# Shaping an antibody against a Clostridioides DUF6877 protein

How can one antibody cover exposed aromatic rings while satisfying the charged and polar groups beside them? That is the problem posed by a largely helical site on this DUF6877 family protein from Clostridioides. All structures and outcomes here are computed, and none has been tested experimentally.

Target: MKNKVEINNIQQLNDALNKYNIPFDVLSDIDRRICGWMATGGNEDDAYIKQQYRYVEKFINLFCD

Starting antibody Fv: VH: QVQLQESGAGLVKPSETLSLTCGVAGGYFLLNHWSWIRQPPGKGLEWIGEIDDDGSTNYNPSLKSRVTISVDTSKSQFSLKLSSVTAADTAVYYCARNDEGGGDHSSLDYWGQGTLVTVSS VL: DIQMTQSPSILSASVGDRVTITCRASQSIGIRLAWYQQKPGKAPTLVIYDTFLRPSGVPSRFSGTESGTEFTLTISSLQPDDFATYYCQQYESYPYTFGQGTKLEIK

In silico complex, binder last:
């Protein structure tokens, strides 16, 4: 089945989060994980960040129109 | 807010099967993995196992031959069966949500209140 | 199995104290370490996940750090509500395992 969205970078993540109605607690957790990881010296290409892309894709495909 | 609630018989005879159900209210049932944890009275926590939204399971090897975790997505429920119980299986049993934002390996962000199951002859 | 060894087993402290609890993993677990708080008769609650992140609603006085396989929970200014038993948990490798607990008691 086709996904409603594909996310492969921070720009695409932000675009998806602005386009769809994402609950605030989900947005807050995503932001917390990304900001926390970056603060430890991580970067946007790390698996930890890409995990957030897969999570947001799954949420949008299951719960968003 | 996500709420989890354990239910099932609190007294089980030795050699029989312990059976519990966790009802999940709120949240996004299909996004998450779901776990069972137990705590013998006055003792520490033991992870029993988890199930993901597609029905794949991972069990503690110490219990693997006796444990079955299952999911019923239509009822937002998941269940634990532990066969051939002994007094050593007396514990408070908790259900919990694996935080799916952490991916396949995640912490437990919401817990049920726990239910004591006593194994007694 | 990855063993998680907590220290100390019991910690006595006063309101306002800075306290630290440590948890050592028997092998590398990356950042896959959580801290739970449990009060008598209650379920555990998550206070730190992924080594250093606080869930919403957890006070900023709770923080987590690591050095290799040694993980530390710090409470910077102990409050009455913080007296409880604390457990660490690794979730890098199956089976997931907990430390044996640290009971934080009022002095």
């Amino acid at each position: 089945m086709k996904n409603k969205v594909e996310i492969n970078n921070i720009q695409q993540l932000n675009d998806a989060l602005n386009k769809y109605n994402i609950p605030f607690d989900v947005l807050s957790d995503i932001d917390r994980r990304i900001c926390g990881w970056m603060a430890t010296g991580g970067n946007e290409d790390d698996a930890y960040i890409k995990q957030q892309y897969r999570y947001v894709e799954k949420f949008i495909n299951l719960f968003c129109d | 807010q996500v709420q989890l609630q354990e239910s099932g018989a609190g007294l089980v005879k030795p050699s029989e099967t312990l059976s519990l159900t966790c009802g999940v209210a709120g949240g996004y049932f299909l996004l998450n993995h779901w776990s069972w944890i137990r705590q013998p009275p006055g003792k520490g926590l033991e992870w029993i196992g988890e199930i993901d939204d597609d029905g794949s399971t991972n069990y503690n090897p110490s219990l693997k031959s006796r444990v079955t975790i299952s999911v019923d997505t239509s009822k937002s429920q998941f269940s634990l069966k532990l066969s051939s119980v002994t007094a050593a299986d007396t514990a408070v049993y908790y259900c919990a949500r694996n935080d799916e934002g952490g991916g396949d390996h995640s912490s437990l962000d919401y817990w049920g209140q726990g239910t004591l199951v006593t194994v007694s002859s | 199995d990855i063993q998680m060894t907590q220290s100390p087993s019991i910690l006595s402290a006063s309101v306002g104290d800075r306290v630290t609890i440590t948890c050592r993993a028997s092998q590398s677990i990356g950042i896959r370490l959580a801290w739970y708080q449990q009060k008598p008769g209650k379920a555990p609650t998550l206070v730190i996940y992924d080594t250093f992140l606080r869930p919403s609603g957890v006070p900023s006085r709770f923080s987590g750090t690591e050095s290799g396989t040694e993980f530390t929970l710090t409470i910077s200014s102990l409050q009455p509500d913080d007296f409880a038993t604390y457990y660490c948990q690794q979730y890098e490798s199956y089976p997931y395992t907990f430390g044996q607990g640290t009971k934080l008691e009022i002095k």

Numbering is sequential along each chain. Antibody residues are marked heavy or light, and all others belong to the target.

Initially, heavy Y28 and L31 cover target F59 and F63, while heavy D99 and light D50 form salt bridges with target R33. Each candidate is compared with the baseline, the best design so far.

## Heavy G102→D, light R54→D

Q: What do aspartates in CDR-H3 and CDR-L2 do?

A: Predicted affinity decreases. The light aspartate preserves a backbone hydrogen bond to target R32, but heavy positions 101 and 102 lose theirs to Q51. Glycine may allow a loop shape that aspartate resists.

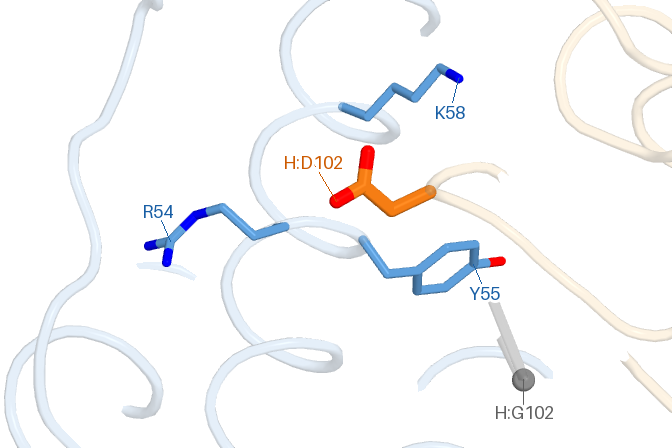
Heavy G102→D near target R54, Y55 and K58, with the old binder overlaid on the new pose (old side chain gray, new orange, target blue). These views use one predicted model apiece and draw its polar contacts as dashes; a bond that most other predictions lack is treated as absent in the text.

## Light Y49→F, light S56→F

Q: Can phenylalanines replace these hydroxyl-bearing residues?

A: The candidate comes out far behind in the prediction, with no reliable binding arrangement. Framework residue light Y49 loses the hydroxyl that bonds to target D29 and R32, a plausible cause, though added bulk at light 56 may contribute.

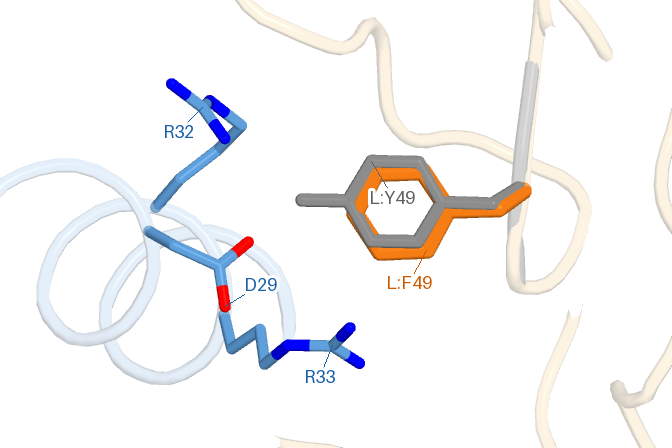
Light Y49→F overlaid on the earlier pose, beside target D29, R32 and R33.

## Heavy E100→H

Q: Does trading a CDR-H3 acid for histidine matter?

A: Predicted affinity is about level, so the baseline stays. Histidine still lies against target Y55 and adds a hydrogen bond to D29, perhaps offset by the loop's lost backbone bonds to Q51.

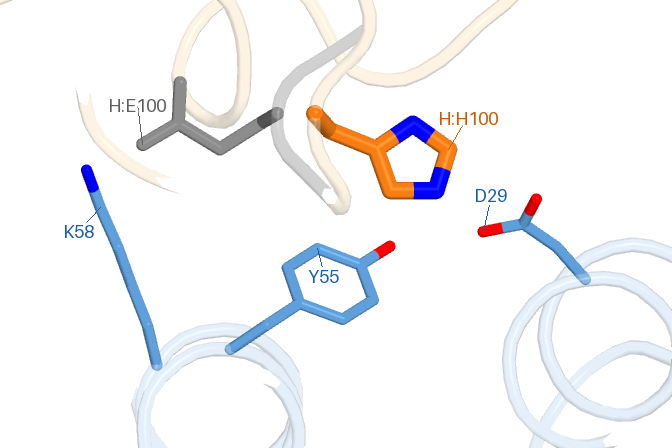
Heavy E100→H with target D29, Y55 and K58.

## Heavy D99→S, heavy E100→H

Q: What if serine accompanies that histidine?

A: The pair outperforms in silico and becomes the baseline. Serine replaces the salt bridge to target R33 with a hydrogen bond, while histidine stays against Y55. Since histidine alone is neutral, serine appears decisive here, perhaps because a hydroxyl costs less to bury than a charge.

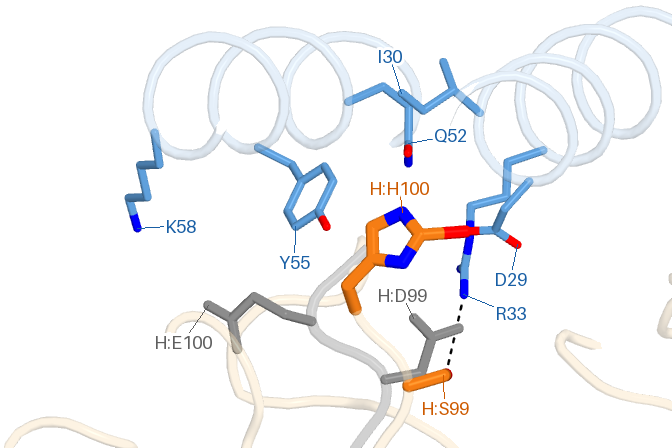
Heavy D99→S and E100→H with target D29, R33 and Y55.

## Heavy L31→Y, light I31→L

Q: How does reshaping both CDR1 contacts fare?

A: The predicted effect is negative. Tyrosine reaches target P23 but gives up Y55, K58 and L62, and heavy Y28 leaves F59 and F63. The light leucine keeps target W37 but loses Y48. Both patches seem sensitive to shape.

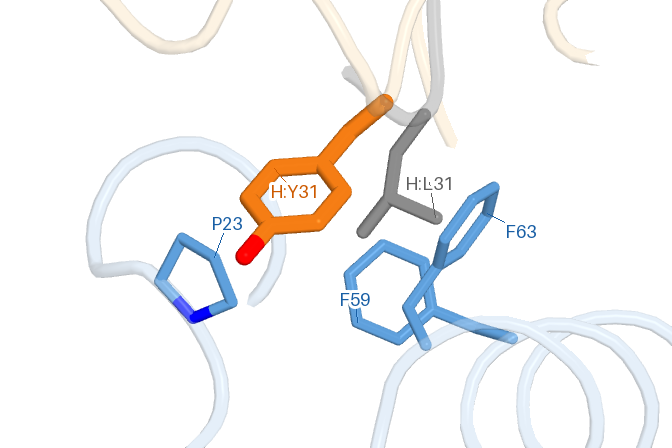
Heavy L31→Y near target P23, F59 and F63, with the old binder overlaid on the new pose.

## Heavy H100→Q, light R32→Y

Q: What about glutamine in CDR-H3 and tyrosine in CDR-L1?

A: Predicted affinity increases, and both changes carry forward. Glutamine keeps target Y55 and adds a backbone hydrogen bond to R33. The light tyrosine gives up arginine's bond to target Q51 and only grazes Y48. Removing positive charge near target R33 may also help.

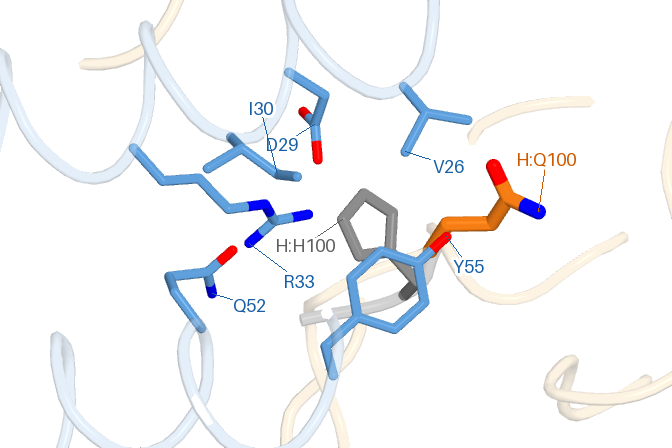
Heavy H100→Q with target R33, Q52 and Y55.

## Heavy L31→F, heavy G101→D

Q: What follows from adding a ring and an acid?

A: The candidate scores below the baseline. Phenylalanine adds contact with target Y55, and aspartate bonds to Q51 in place of glycine's backbone bond to Q52. Heavy S99 and Q100 both lose their bonds to target R33, which may outweigh the gains.

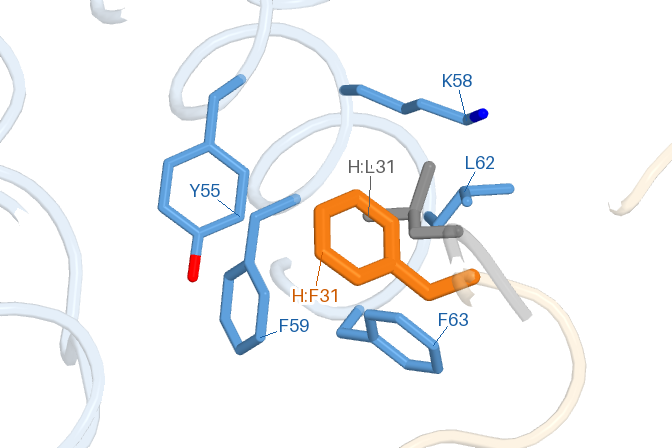
Heavy L31→F with target Y55, K58, F59, L62 and F63.

## Heavy G101→L, light L53→Q

Q: Suppose CDR-H3 gains a leucine while CDR-L2 loses one?

A: Predicted affinity decreases sharply. The heavy leucine meets target Y55 but lacks the backbone bond to Q52. The light glutamine trades packing against target R32 and R33 for a bond to R33's backbone, and light Y49 loses its hydrogen bonds. Either change could be responsible.

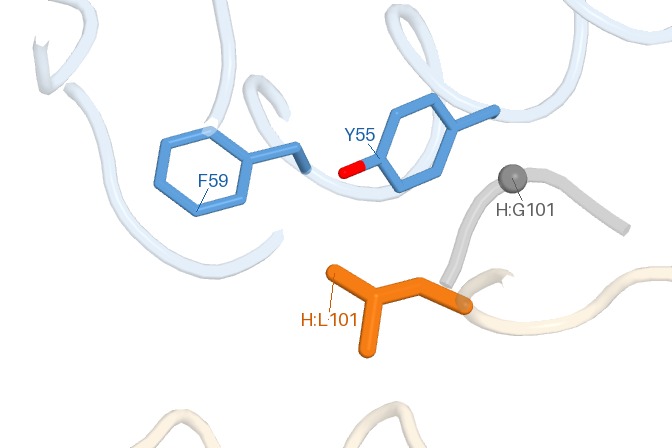
Heavy G101→L near target Y55 and F59, with the old binder overlaid on the new pose.

## Heavy Y28→A, heavy G103→M

Q: Can bulk move from CDR-H1 to CDR-H3?

A: This candidate underperforms in silico. Methionine settles against target Q51, R54 and Y55, but alanine abandons P23, F59 and F63. Uncovering that hydrophobic patch may cost more than methionine returns.

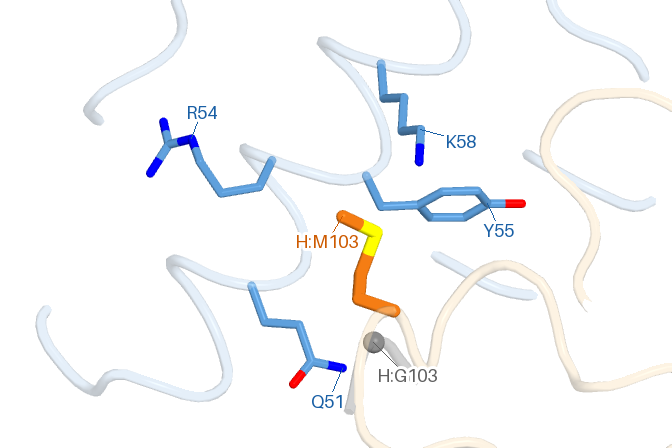
Heavy G103→M with target Q51, R54, Y55 and K58.

## Heavy G101→Q

Q: Does glutamine suit this CDR-H3 position?

A: It comes out ahead in the prediction and joins the baseline. The backbone bond to target Q52 survives, and the new side chain lies against V26, D29 and Y55. A long, neutral, polar group seems to suit this mixed surface. Light S56 also gains a bond to target R32.

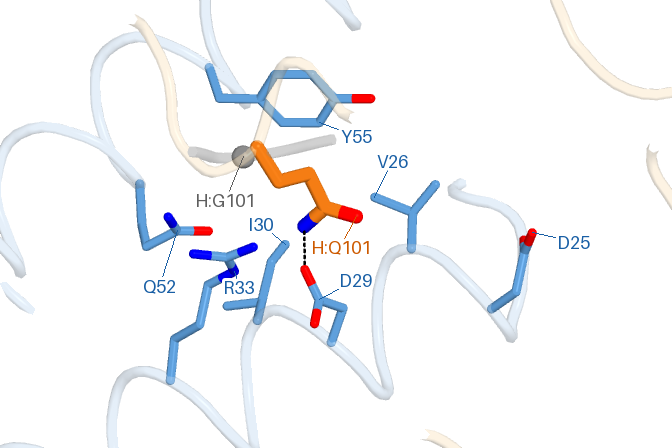
Heavy G101→Q with target V26, D29, Q52 and Y55.

## Heavy Q100→H

Q: How does histidine fare beside the new glutamine?

A: It scores below the baseline. Contact with target Y55 persists, but the backbone bond that heavy Q100 now makes to Q51 disappears, as does light S56's bond to target R32. Glutamine may position the loop better.

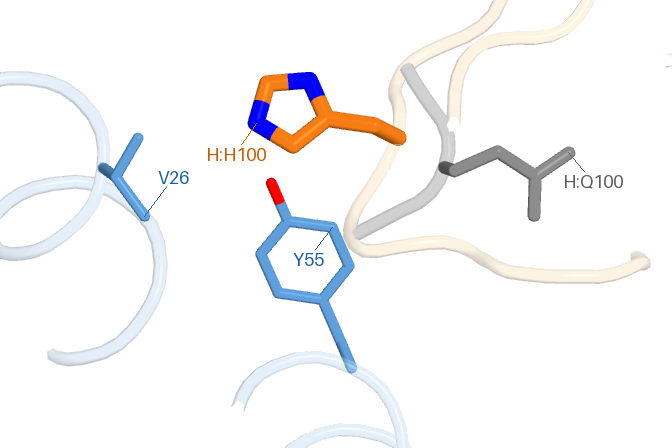
Heavy Q100→H with target V26 and Y55.

## Heavy Q101→T

Q: What does a shorter polar side chain do?

A: The predicted effect is negative. Threonine touches target R33 and Y55 but loses V26, D29 and the backbone bond to Q52, suggesting that reach matters as well as polarity.

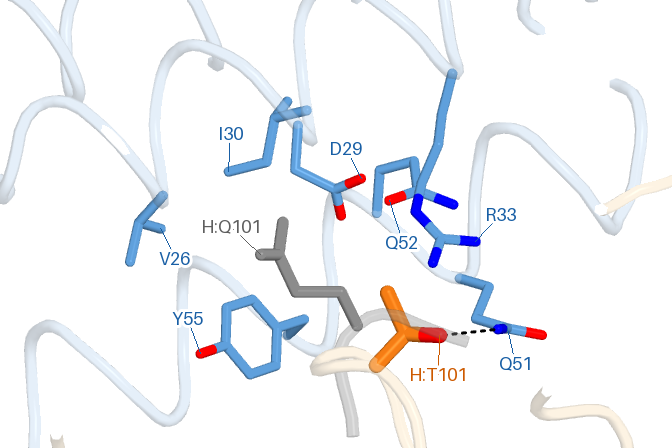
Heavy Q101→T with target V26, D29, R33, Q52 and Y55.

## Heavy Q101→G, light P55→F

Q: What if glycine returns alongside a CDR-L2 phenylalanine?

A: The pair comes out behind in the prediction. Glycine's backbone bonds to target Q51 and Q52, but glutamine's packing is gone. Phenylalanine finds no lasting contact, so it probably offers little compensation.

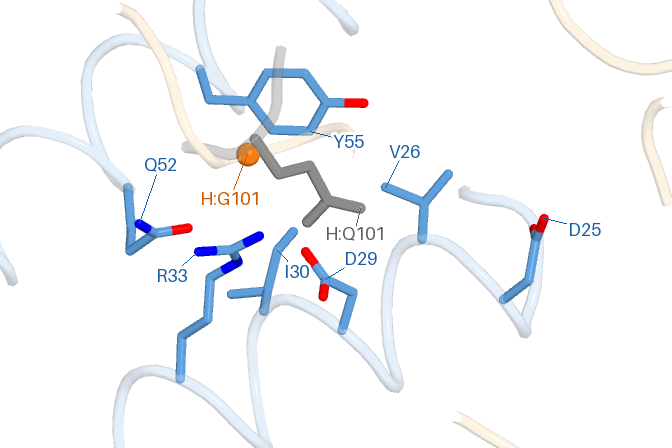
Heavy Q101→G with target V26, D29, Q52 and Y55.

## Heavy D53→G

Q: What happens without this CDR-H2 side chain?

A: Predicted affinity decreases. Neither residue holds a steady contact with the target in this setting, so the contacts do not explain the result.

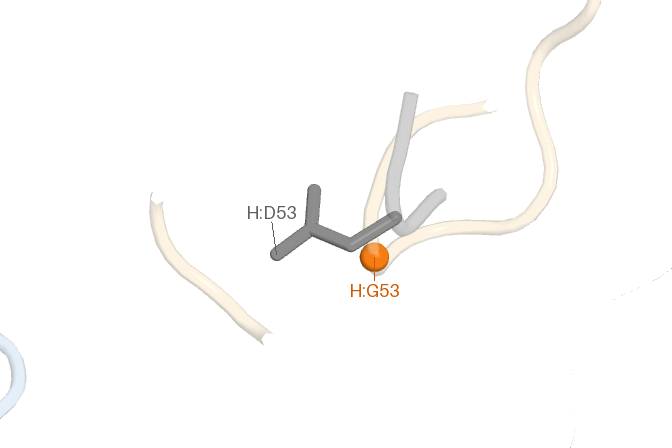
Heavy D53→G, with no target residue near enough to show.

## Heavy L30→E, heavy N32→H

Q: How do an acid and a histidine fare at the interface's edge?

A: They underperform in silico. Glutamate only brushes target K58, L62 and F63, and histidine grazes Y55. Heavy Q101 loses its contacts with target D29, Q52 and Y55, so the harm may be indirect.

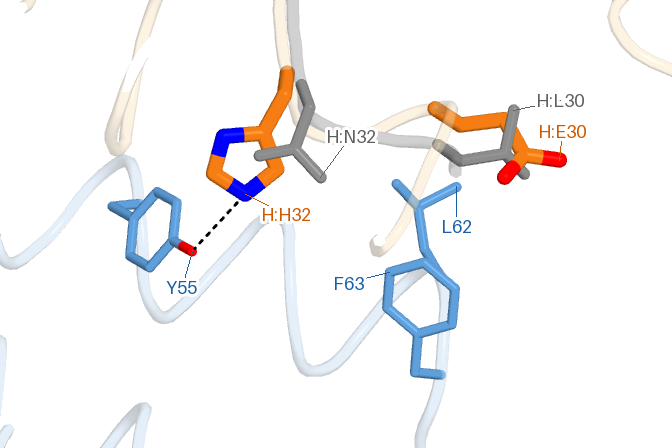
Heavy L30→E and N32→H with target Y55, L62 and F63.

## Heavy Q101→D

Q: Does an acid belong here, near target R33?

A: The predicted effect is strongly negative. Aspartate forms a salt bridge with target R33 and a hydrogen bond to Q51, yet forfeits glutamine's packing and its backbone bond to Q52. Burying charge near target D29 may add a penalty.

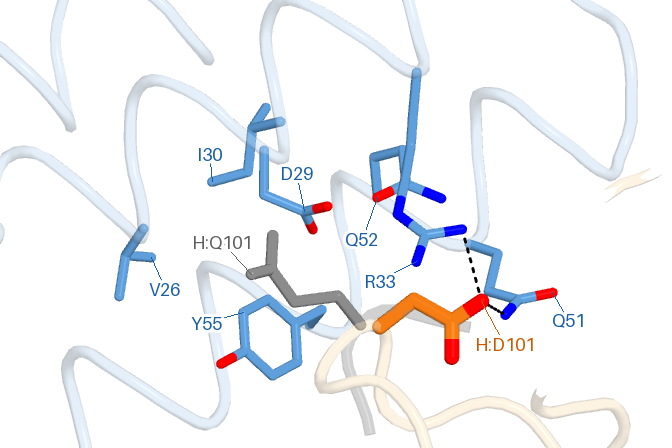
Heavy Q101→D with target D29, R33, Q51, Q52 and Y55.

## The resulting design

The best design carries heavy D99→S, E100→Q and G101→Q, plus light R32→Y. It scores far above the start, with a confidently predicted interface.

Final sequences: VH: QVQLQESGAGLVKPSETLSLTCGVAGGYFLLNHWSWIRQPPGKGLEWIGEIDDDGSTNYNPSLKSRVTISVDTSKSQFSLKLSSVTAADTAVYYCARNSQQGGDHSSLDYWGQGTLVTVSS VL: DIQMTQSPSILSASVGDRVTITCRASQSIGIYLAWYQQKPGKAPTLVIYDTFLRPSGVPSRFSGTESGTEFTLTISSLQPDDFATYYCQQYESYPYTFGQGTKLEIK

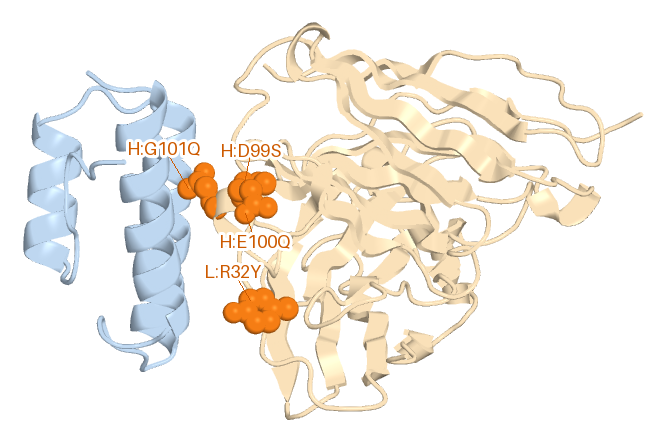
The whole complex, with the target pale blue, the binder pale orange and changed side chains as orange spheres.

## What this target wants

The predictions favor neutral, polar side chains at heavy 99 to 101: serine at 99, glutamine at 100 against target Y55, and glutamine at 101 reaching V26 and D29, with the loop's backbone bonding to Q51 and Q52. Aromatic heavy Y28 and aliphatic heavy L31 cover the patch around target F59 and F63.

The favored designs keep light Y49's hydroxyl for target D29 and R32, light D50's charge for target R33, and light L53 against both arginines. Hydrophobic light I31 and aromatic light Y32 meet target Y48.

The predictions disfavor aspartate or threonine at heavy 101 and glycine at heavy 53. Rings at heavy 31, leucine at heavy 101 and loss of the tyrosines at heavy 28 or light 49 also look risky, although each appears only alongside another change.